Side-chain changes in a minibinder against a ribonuclease P subunit

The target is putative ribonuclease P protein subunit p14 from Stichopus japonicus.

Target sequence: MEGEFERIVLKSPQYHYMMVQLDLFGAKANFDSDLFKNLIMKALKGLHGDVGGSISVDIIRFEKKSLKSILRVPSIGLVKVWSALTLYSSHNDKPCHFKVSKVSPHLPSLSVNSRDFTSELLLEKV

Starting binder sequence: SDSFEKIFKDILNFFYLMEKILEKAKKKGLKPEKLKKYYKIAISHIEQMKEVLGEMDDEVFSEEEKKILDEVFEVHIEILKKKQ

Backbone model:
Amino acid sequence: MEGEFERIVLKSPQYHYMMVQLDLFGAKANFDSDLFKNLIMKALKGLHGDVGGSISVDIIRFEKKSLKSILRVPSIGLVKVWSALTLYSSHNDKPCHFKVSKVSPHLPSLSVNSRDFTSELLLEKV
Amino acid sequence: SDSFEKIFKDILNFFYLMEKILEKAKKKGLKPEKLKKYYKIAISHIEQMKEVLGEMDDEVFSEEEKKILDEVFEVHIEILKKKQ
């Protein structure tokens, strides 16, 4: 009975959040969030056509140096977005890869403050 | 549910596309060690997706629909493991 009350109070979200990093394999690019979103929408349109291009993808957070991001996607379109990112392999004839590291119906609290990213950077500075 | 049917179709399409990419790599004569690595990567993506979709709320997927998804994922994971 208590589990049912918790389920009722904690309504299922209409969105999922995806932690995604673009890897350019050492290539240099000056990406802002608009270009990053354009690339995601290109991947969606390329794989799913107009249906993919109509999916409402929001960039909640974008780290320009690392090309790490948090995306908000409609739950109904989650698998389409995930598929498109996983299968996308080049931009302007140069290799690239979207690394999907976490997917959750809840916004990752640690990623909001970017402290996990800072901890990894400190470890790599040695 | 209507949401389940849409997501289920998307999952099957993802499995199909993943298998097509792996089969193309095999036909191009990719070295067995490199092909095995690609199968492991594919299995890892499918296992991650299974975990996330299995945790969706009852409002998105019923318990019965989650059981169907779990079985479909397990079958495809086993198919990929056998081809590896």

All structures and effects are computed, not measured, with each outcome drawn from a comparison of predicted interfaces.

1. D10Q+E59P alters the starting binder, our first baseline. Its Asp10, in helix 1, packs against target Val79 and Lys80 and forms a salt bridge with the lysine; Glu59, in a loop, touches target Ser12. Predicted binding deteriorates sharply, and the mutant cannot be placed reliably. Losing the charge pair may matter, but so may stiffening the loop with proline.

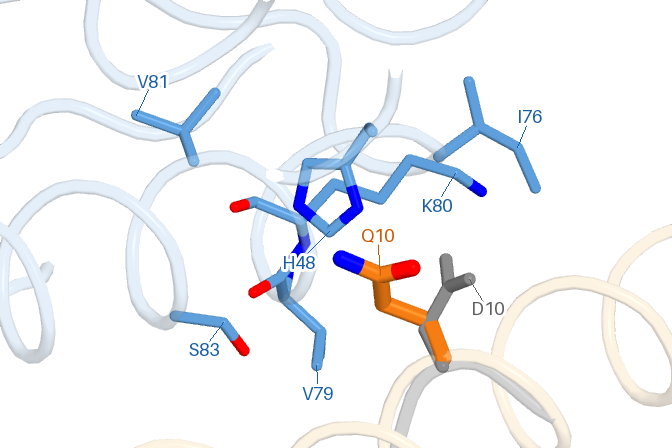
D10Q on the earlier pose near target Val79 and Lys80, with the old side chain gray, the new one orange and the target blue. Here and below, any dashes link polar atoms that lie close in one sampled model; the text counts only contacts that most of the models share.

2. F14L replaces a helix 1 ring that lies against target Ser83, Thr86 and Leu87. The predicted consequence is greatly weakened binding, with no dependable arrangement of the chains. Leucine is hydrophobic too, so the ring's size and flat shape probably count.

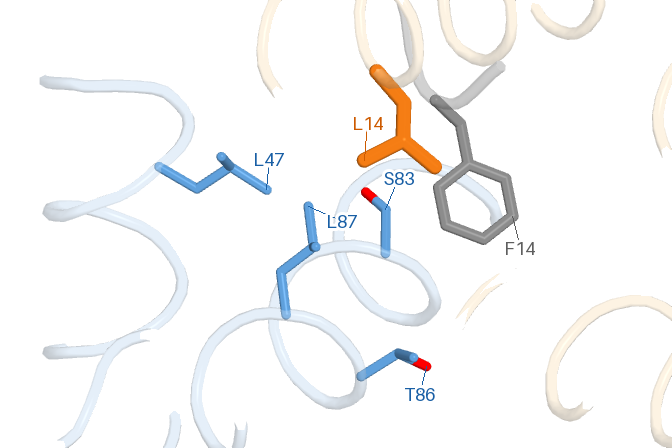
F14L beside target Ser83, Thr86 and Leu87.

3. V60A shortens a binder loop residue that has no consistent contact with the target. The change is expected to leave affinity essentially intact. Alanine finds no steady partner either, and the baseline stands.

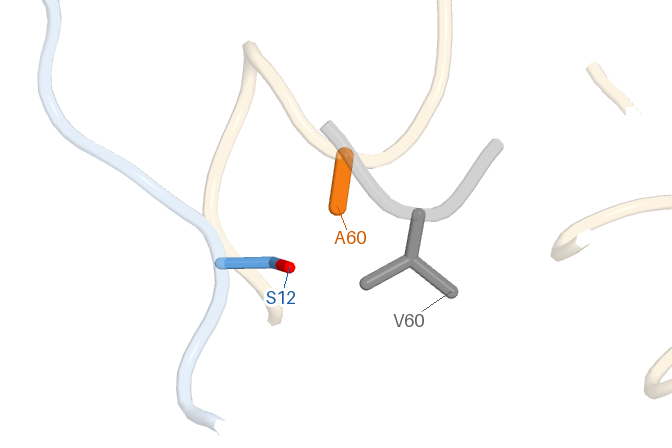
V60A near target Ser12.

4. D10Y puts an aromatic ring in place of the aspartate that meets target Val79 and Lys80. Modelled with the target, this mutant appears a far weaker binder, and its position is uncertain. Like glutamine, tyrosine is uncharged, which suggests that the salt bridge matters; its bulk may add to the cost.

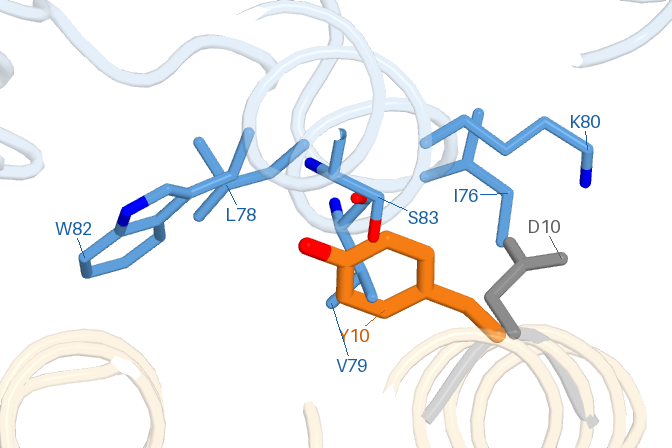
D10Y on the earlier pose near target Val79 and Lys80.

5. S3G removes a small helix 1 side chain that only grazes target Ile76. What this produces in the prediction is virtually unaltered binding. Glycine makes equally slight contact, so the serine hydroxyl seems to contribute little. The change is not kept.

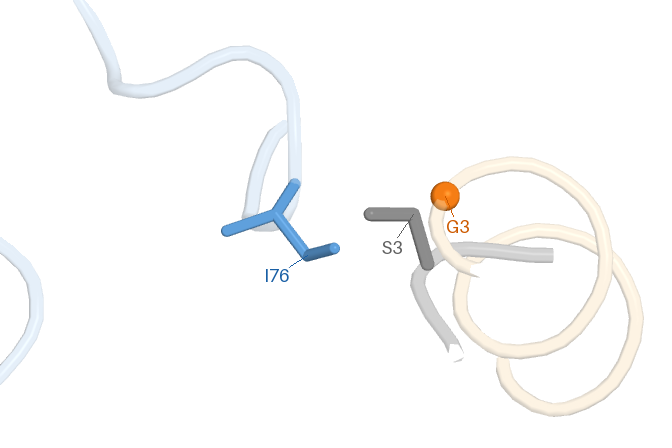
S3G beside target Ile76.

6. D10N+F14H changes both the binder's partner for target Lys80 and its ring on target Ser83, Thr86 and Leu87. Relative to the baseline, the pair is predicted to disfavor complex formation strongly, and no trustworthy docking emerges. Asparagine keeps the size but loses the charge, while histidine offers a smaller, more polar ring. Either could be responsible.

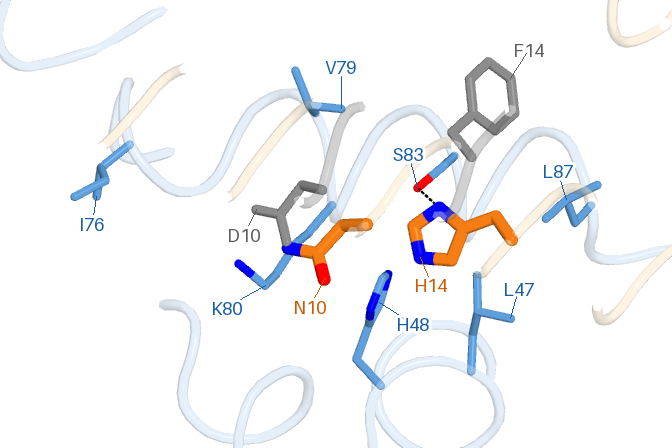
D10N+F14H near target Val79, Lys80, Ser83 and Leu87.

7. V52P+L53N alters neighbors in helix 2: Val52 touches target Trp82 and Val103, and Leu53 touches target Val79. Modelled binding becomes much worse, leaving the geometry unresolved. Proline may distort the helix, and asparagine brings a polar group to a nonpolar contact, but their effects cannot be separated.

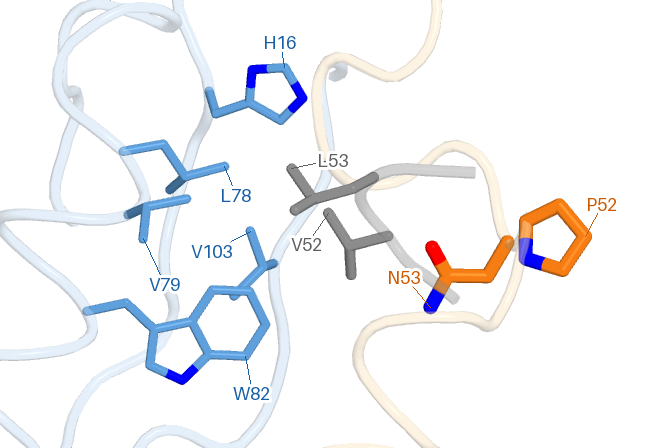
V52P+L53N on the earlier pose near target Val79, Trp82 and Val103.

8. M49I exchanges a helix 2 methionine that reaches target Val79 and Trp82. The computed result is weakened binding. Ile49 retains Trp82 but loses Val79, while binder Phe14 picks up contact with both. A shorter, branched side chain probably fits this space less well than flexible methionine.

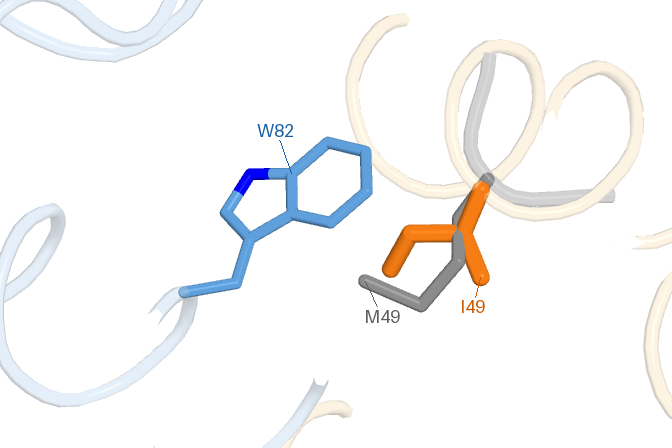
M49I beside target Trp82, with the old binder laid onto the new pose.

9. I7M lengthens a helix 1 residue resting on target Ile76. Affinity is expected to stay about the same. Met7 holds that contact, although binder Lys6 loses its own with Ile76. The position apparently accepts either hydrophobic shape, and the baseline keeps isoleucine.

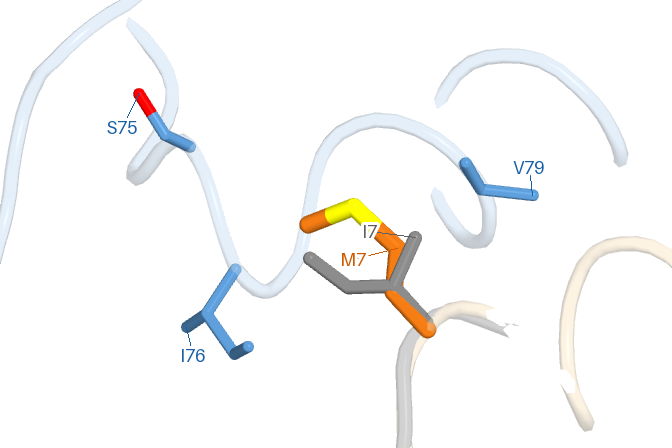
I7M near target Ser75, Ile76 and Val79, with the old binder laid onto the new pose.

10. F14D+Q48M replaces the ring on target Ser83, Thr86 and Leu87, along with a helix 2 glutamine against target Trp82. This mutant looks a much weaker binder in the model, which yields no convincing placement. A small, charged aspartate is a plausible cause, given the result with leucine at position 14, but Q48M is not examined alone.

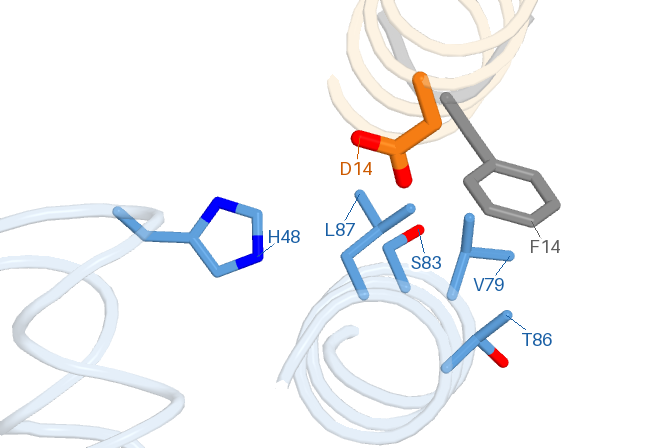
F14D on the earlier pose near target Ser83, Thr86 and Leu87.

11. M56A trims a binder loop residue that leans on His16, in a target strand. The change produces far weaker predicted binding, and the complex becomes ill defined. Alanine presumably lacks the reach to cover the histidine, though that contact alone may not explain so large a loss.

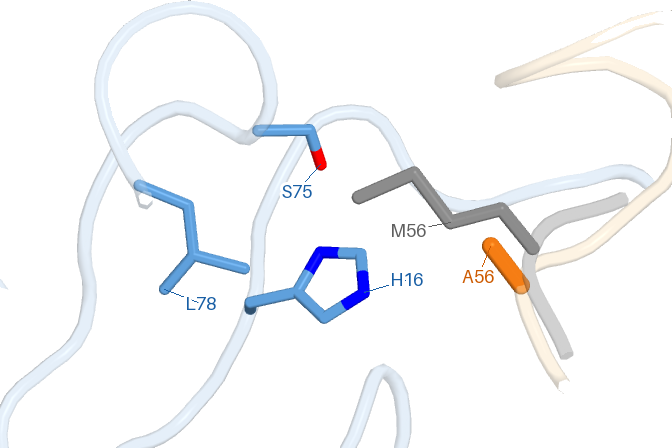
M56A on the earlier pose near target His16, Ser75 and Leu78.

12. N13P alters a helix 1 residue that just brushes target His48. Compared with the baseline, it is predicted to disfavor complex formation, and the binder's placement becomes doubtful. Proline lacks the backbone hydrogen that a helix uses for bonding, so it may disturb the segment carrying binder Asp10 and Phe14.

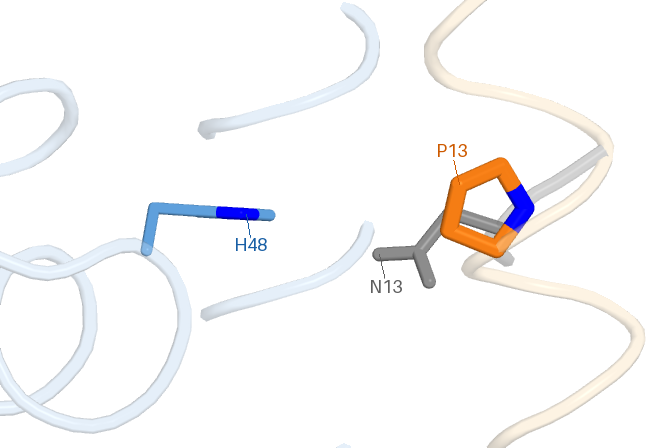
N13P near target His48.

13. I11V removes one carbon from a helix 1 side chain touching target Val79. Predicted binding improves, and this mutant becomes the baseline. Val11 touches the same residue, so the contacts do not explain the gain; the smaller side chain may simply sit more comfortably.

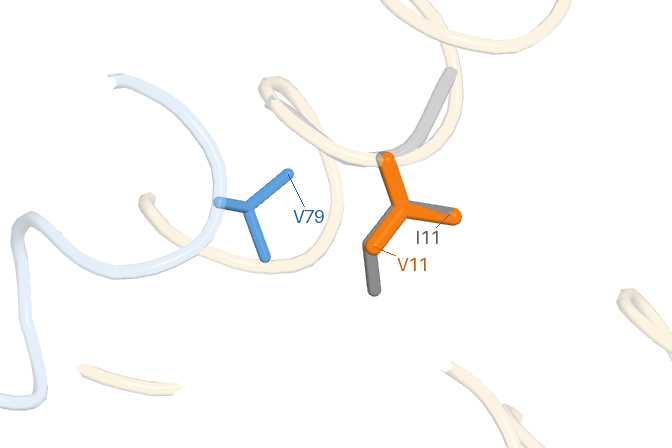
I11V beside target Val79, with the old binder laid onto the new pose.

14. I41Q changes a helix 2 residue that, in the current baseline, meets Leu121 and Leu122 near the target's C terminus. The computed consequence is strengthened binding, and the change is carried forward. Gln41 packs against target Asp116 and Phe117 and hydrogen-bonds to the Asp116 backbone, while binder Asp57 gains contact with target Gln14. The amide may help by making a bond that isoleucine cannot.

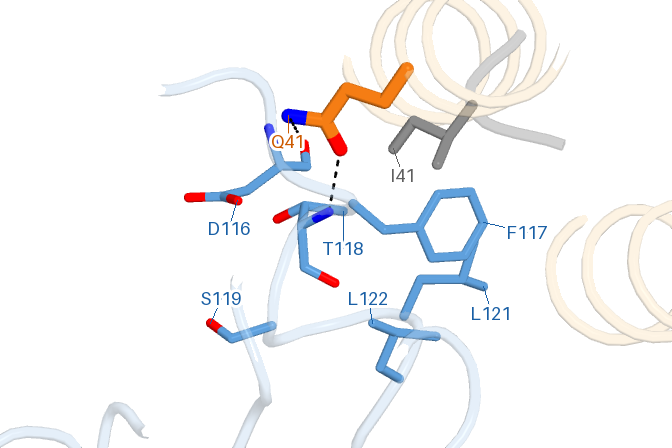
I41Q among target Asp116, Phe117, Leu121 and Leu122.

15. S44D adds a negative charge at a helix 2 position with no lasting target contact. It is expected to leave affinity much as it was. Asp44 likewise finds no regular partner, and binder Asp57 loses touch with target Gln14. The baseline retains serine.

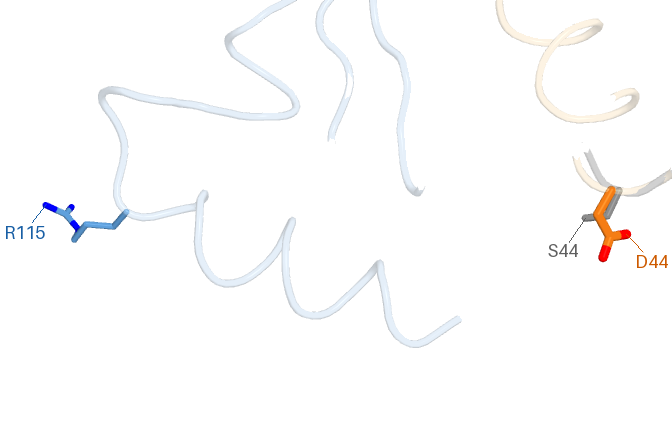
S44D near target Arg115.

16. S3F+V60Q replaces the serine that skims target Ile76 and the loop valine, which now touches target Gln14. In the modelled complex, this mutant appears a stronger binder, and both changes enter the baseline. Phe3 packs on target Ser75 and Ile76; Gln60 keeps the Gln14 contact, which binder Asp57 loses. The ring may usefully cover more surface than serine or glycine, but neither change is isolated.

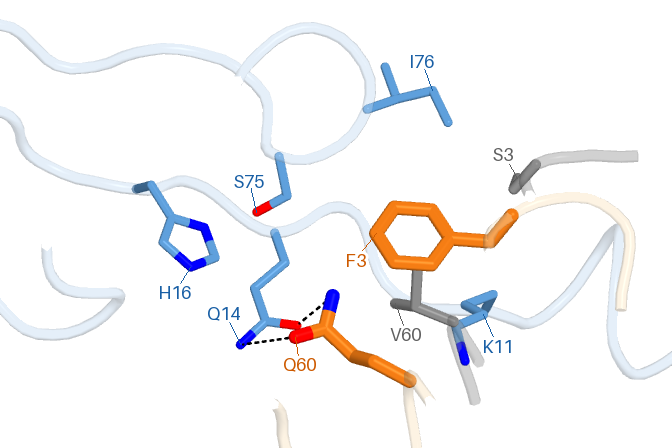
S3F+V60Q near target Gln14, Ser75 and Ile76.

17. K37F replaces a helix 2 lysine that has no stable partner on the target. What follows is tighter predicted binding, and the change is kept. Phe37 lies against target Phe25 and His97, and packing among these rings probably extends the interface. Binder Gln41 now hydrogen-bonds to His97, Tyr38 reaches target Ser89, and Met18 meets target Leu87. Meanwhile binder Leu17 loses Leu87, and Leu53 loses target Val79.

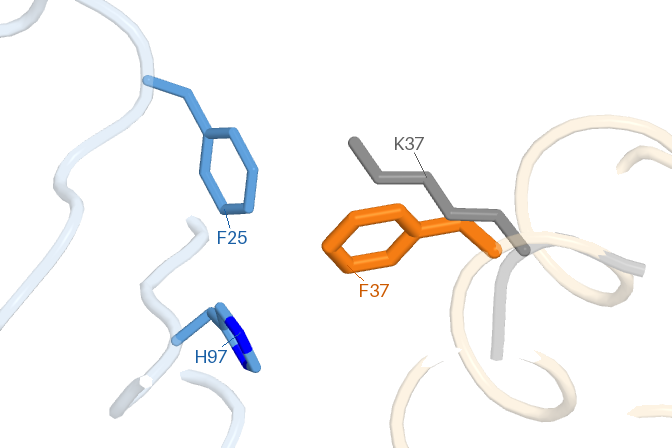
K37F beside target Phe25 and His97, with the old binder laid onto the new pose.

The best design is S3F+I11V+K37F+I41Q+V60Q, which has a confidently modelled interface and is predicted to bind far better than the start.

Final binder sequence: SDFFEKIFKDVLNFFYLMEKILEKAKKKGLKPEKLKFYYKQAISHIEQMKEVLGEMDDEQFSEEEKKILDEVFEVHIEILKKKQ

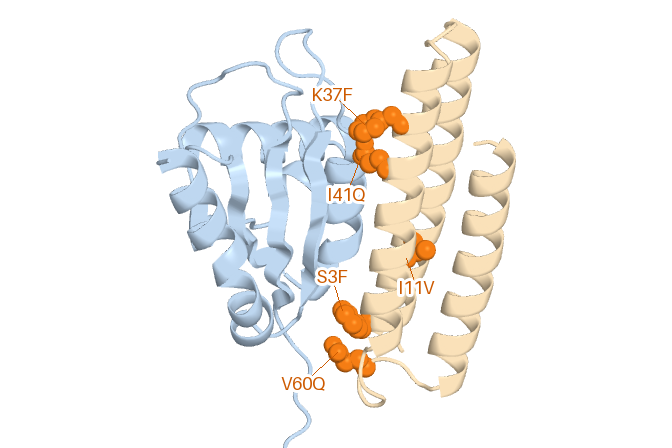
The final complex, with the target pale blue, the binder pale orange and the changed side chains as orange spheres.

The predictions favor a binder that covers the target's helical face from Ile76 to Leu87 with well-fitted, mostly hydrophobic side chains. Binder position 10 calls for a negative charge opposite target Lys80, and position 14 for phenylalanine over target Ser83, Thr86 and Leu87. Around target Val79 and Trp82, valine is preferred to isoleucine at binder position 11, and methionine to isoleucine at 49. Long methionine at 56 suits target His16.

At the edges, the models favor an aromatic ring at binder position 37, facing target Phe25 and His97, and a hydrogen-bonding glutamine at 41, although its partner varies between models. Binder Phe3 and Gln60 are supported only as a pair. Binder His45 and Gln48 both hydrogen-bond to the backbone of target Val100 in the final model, but neither is tested alone.

The changes to avoid, by these predictions, are neutralizing binder Asp10, shrinking Phe14 or Met56, and placing proline within the contacting helices.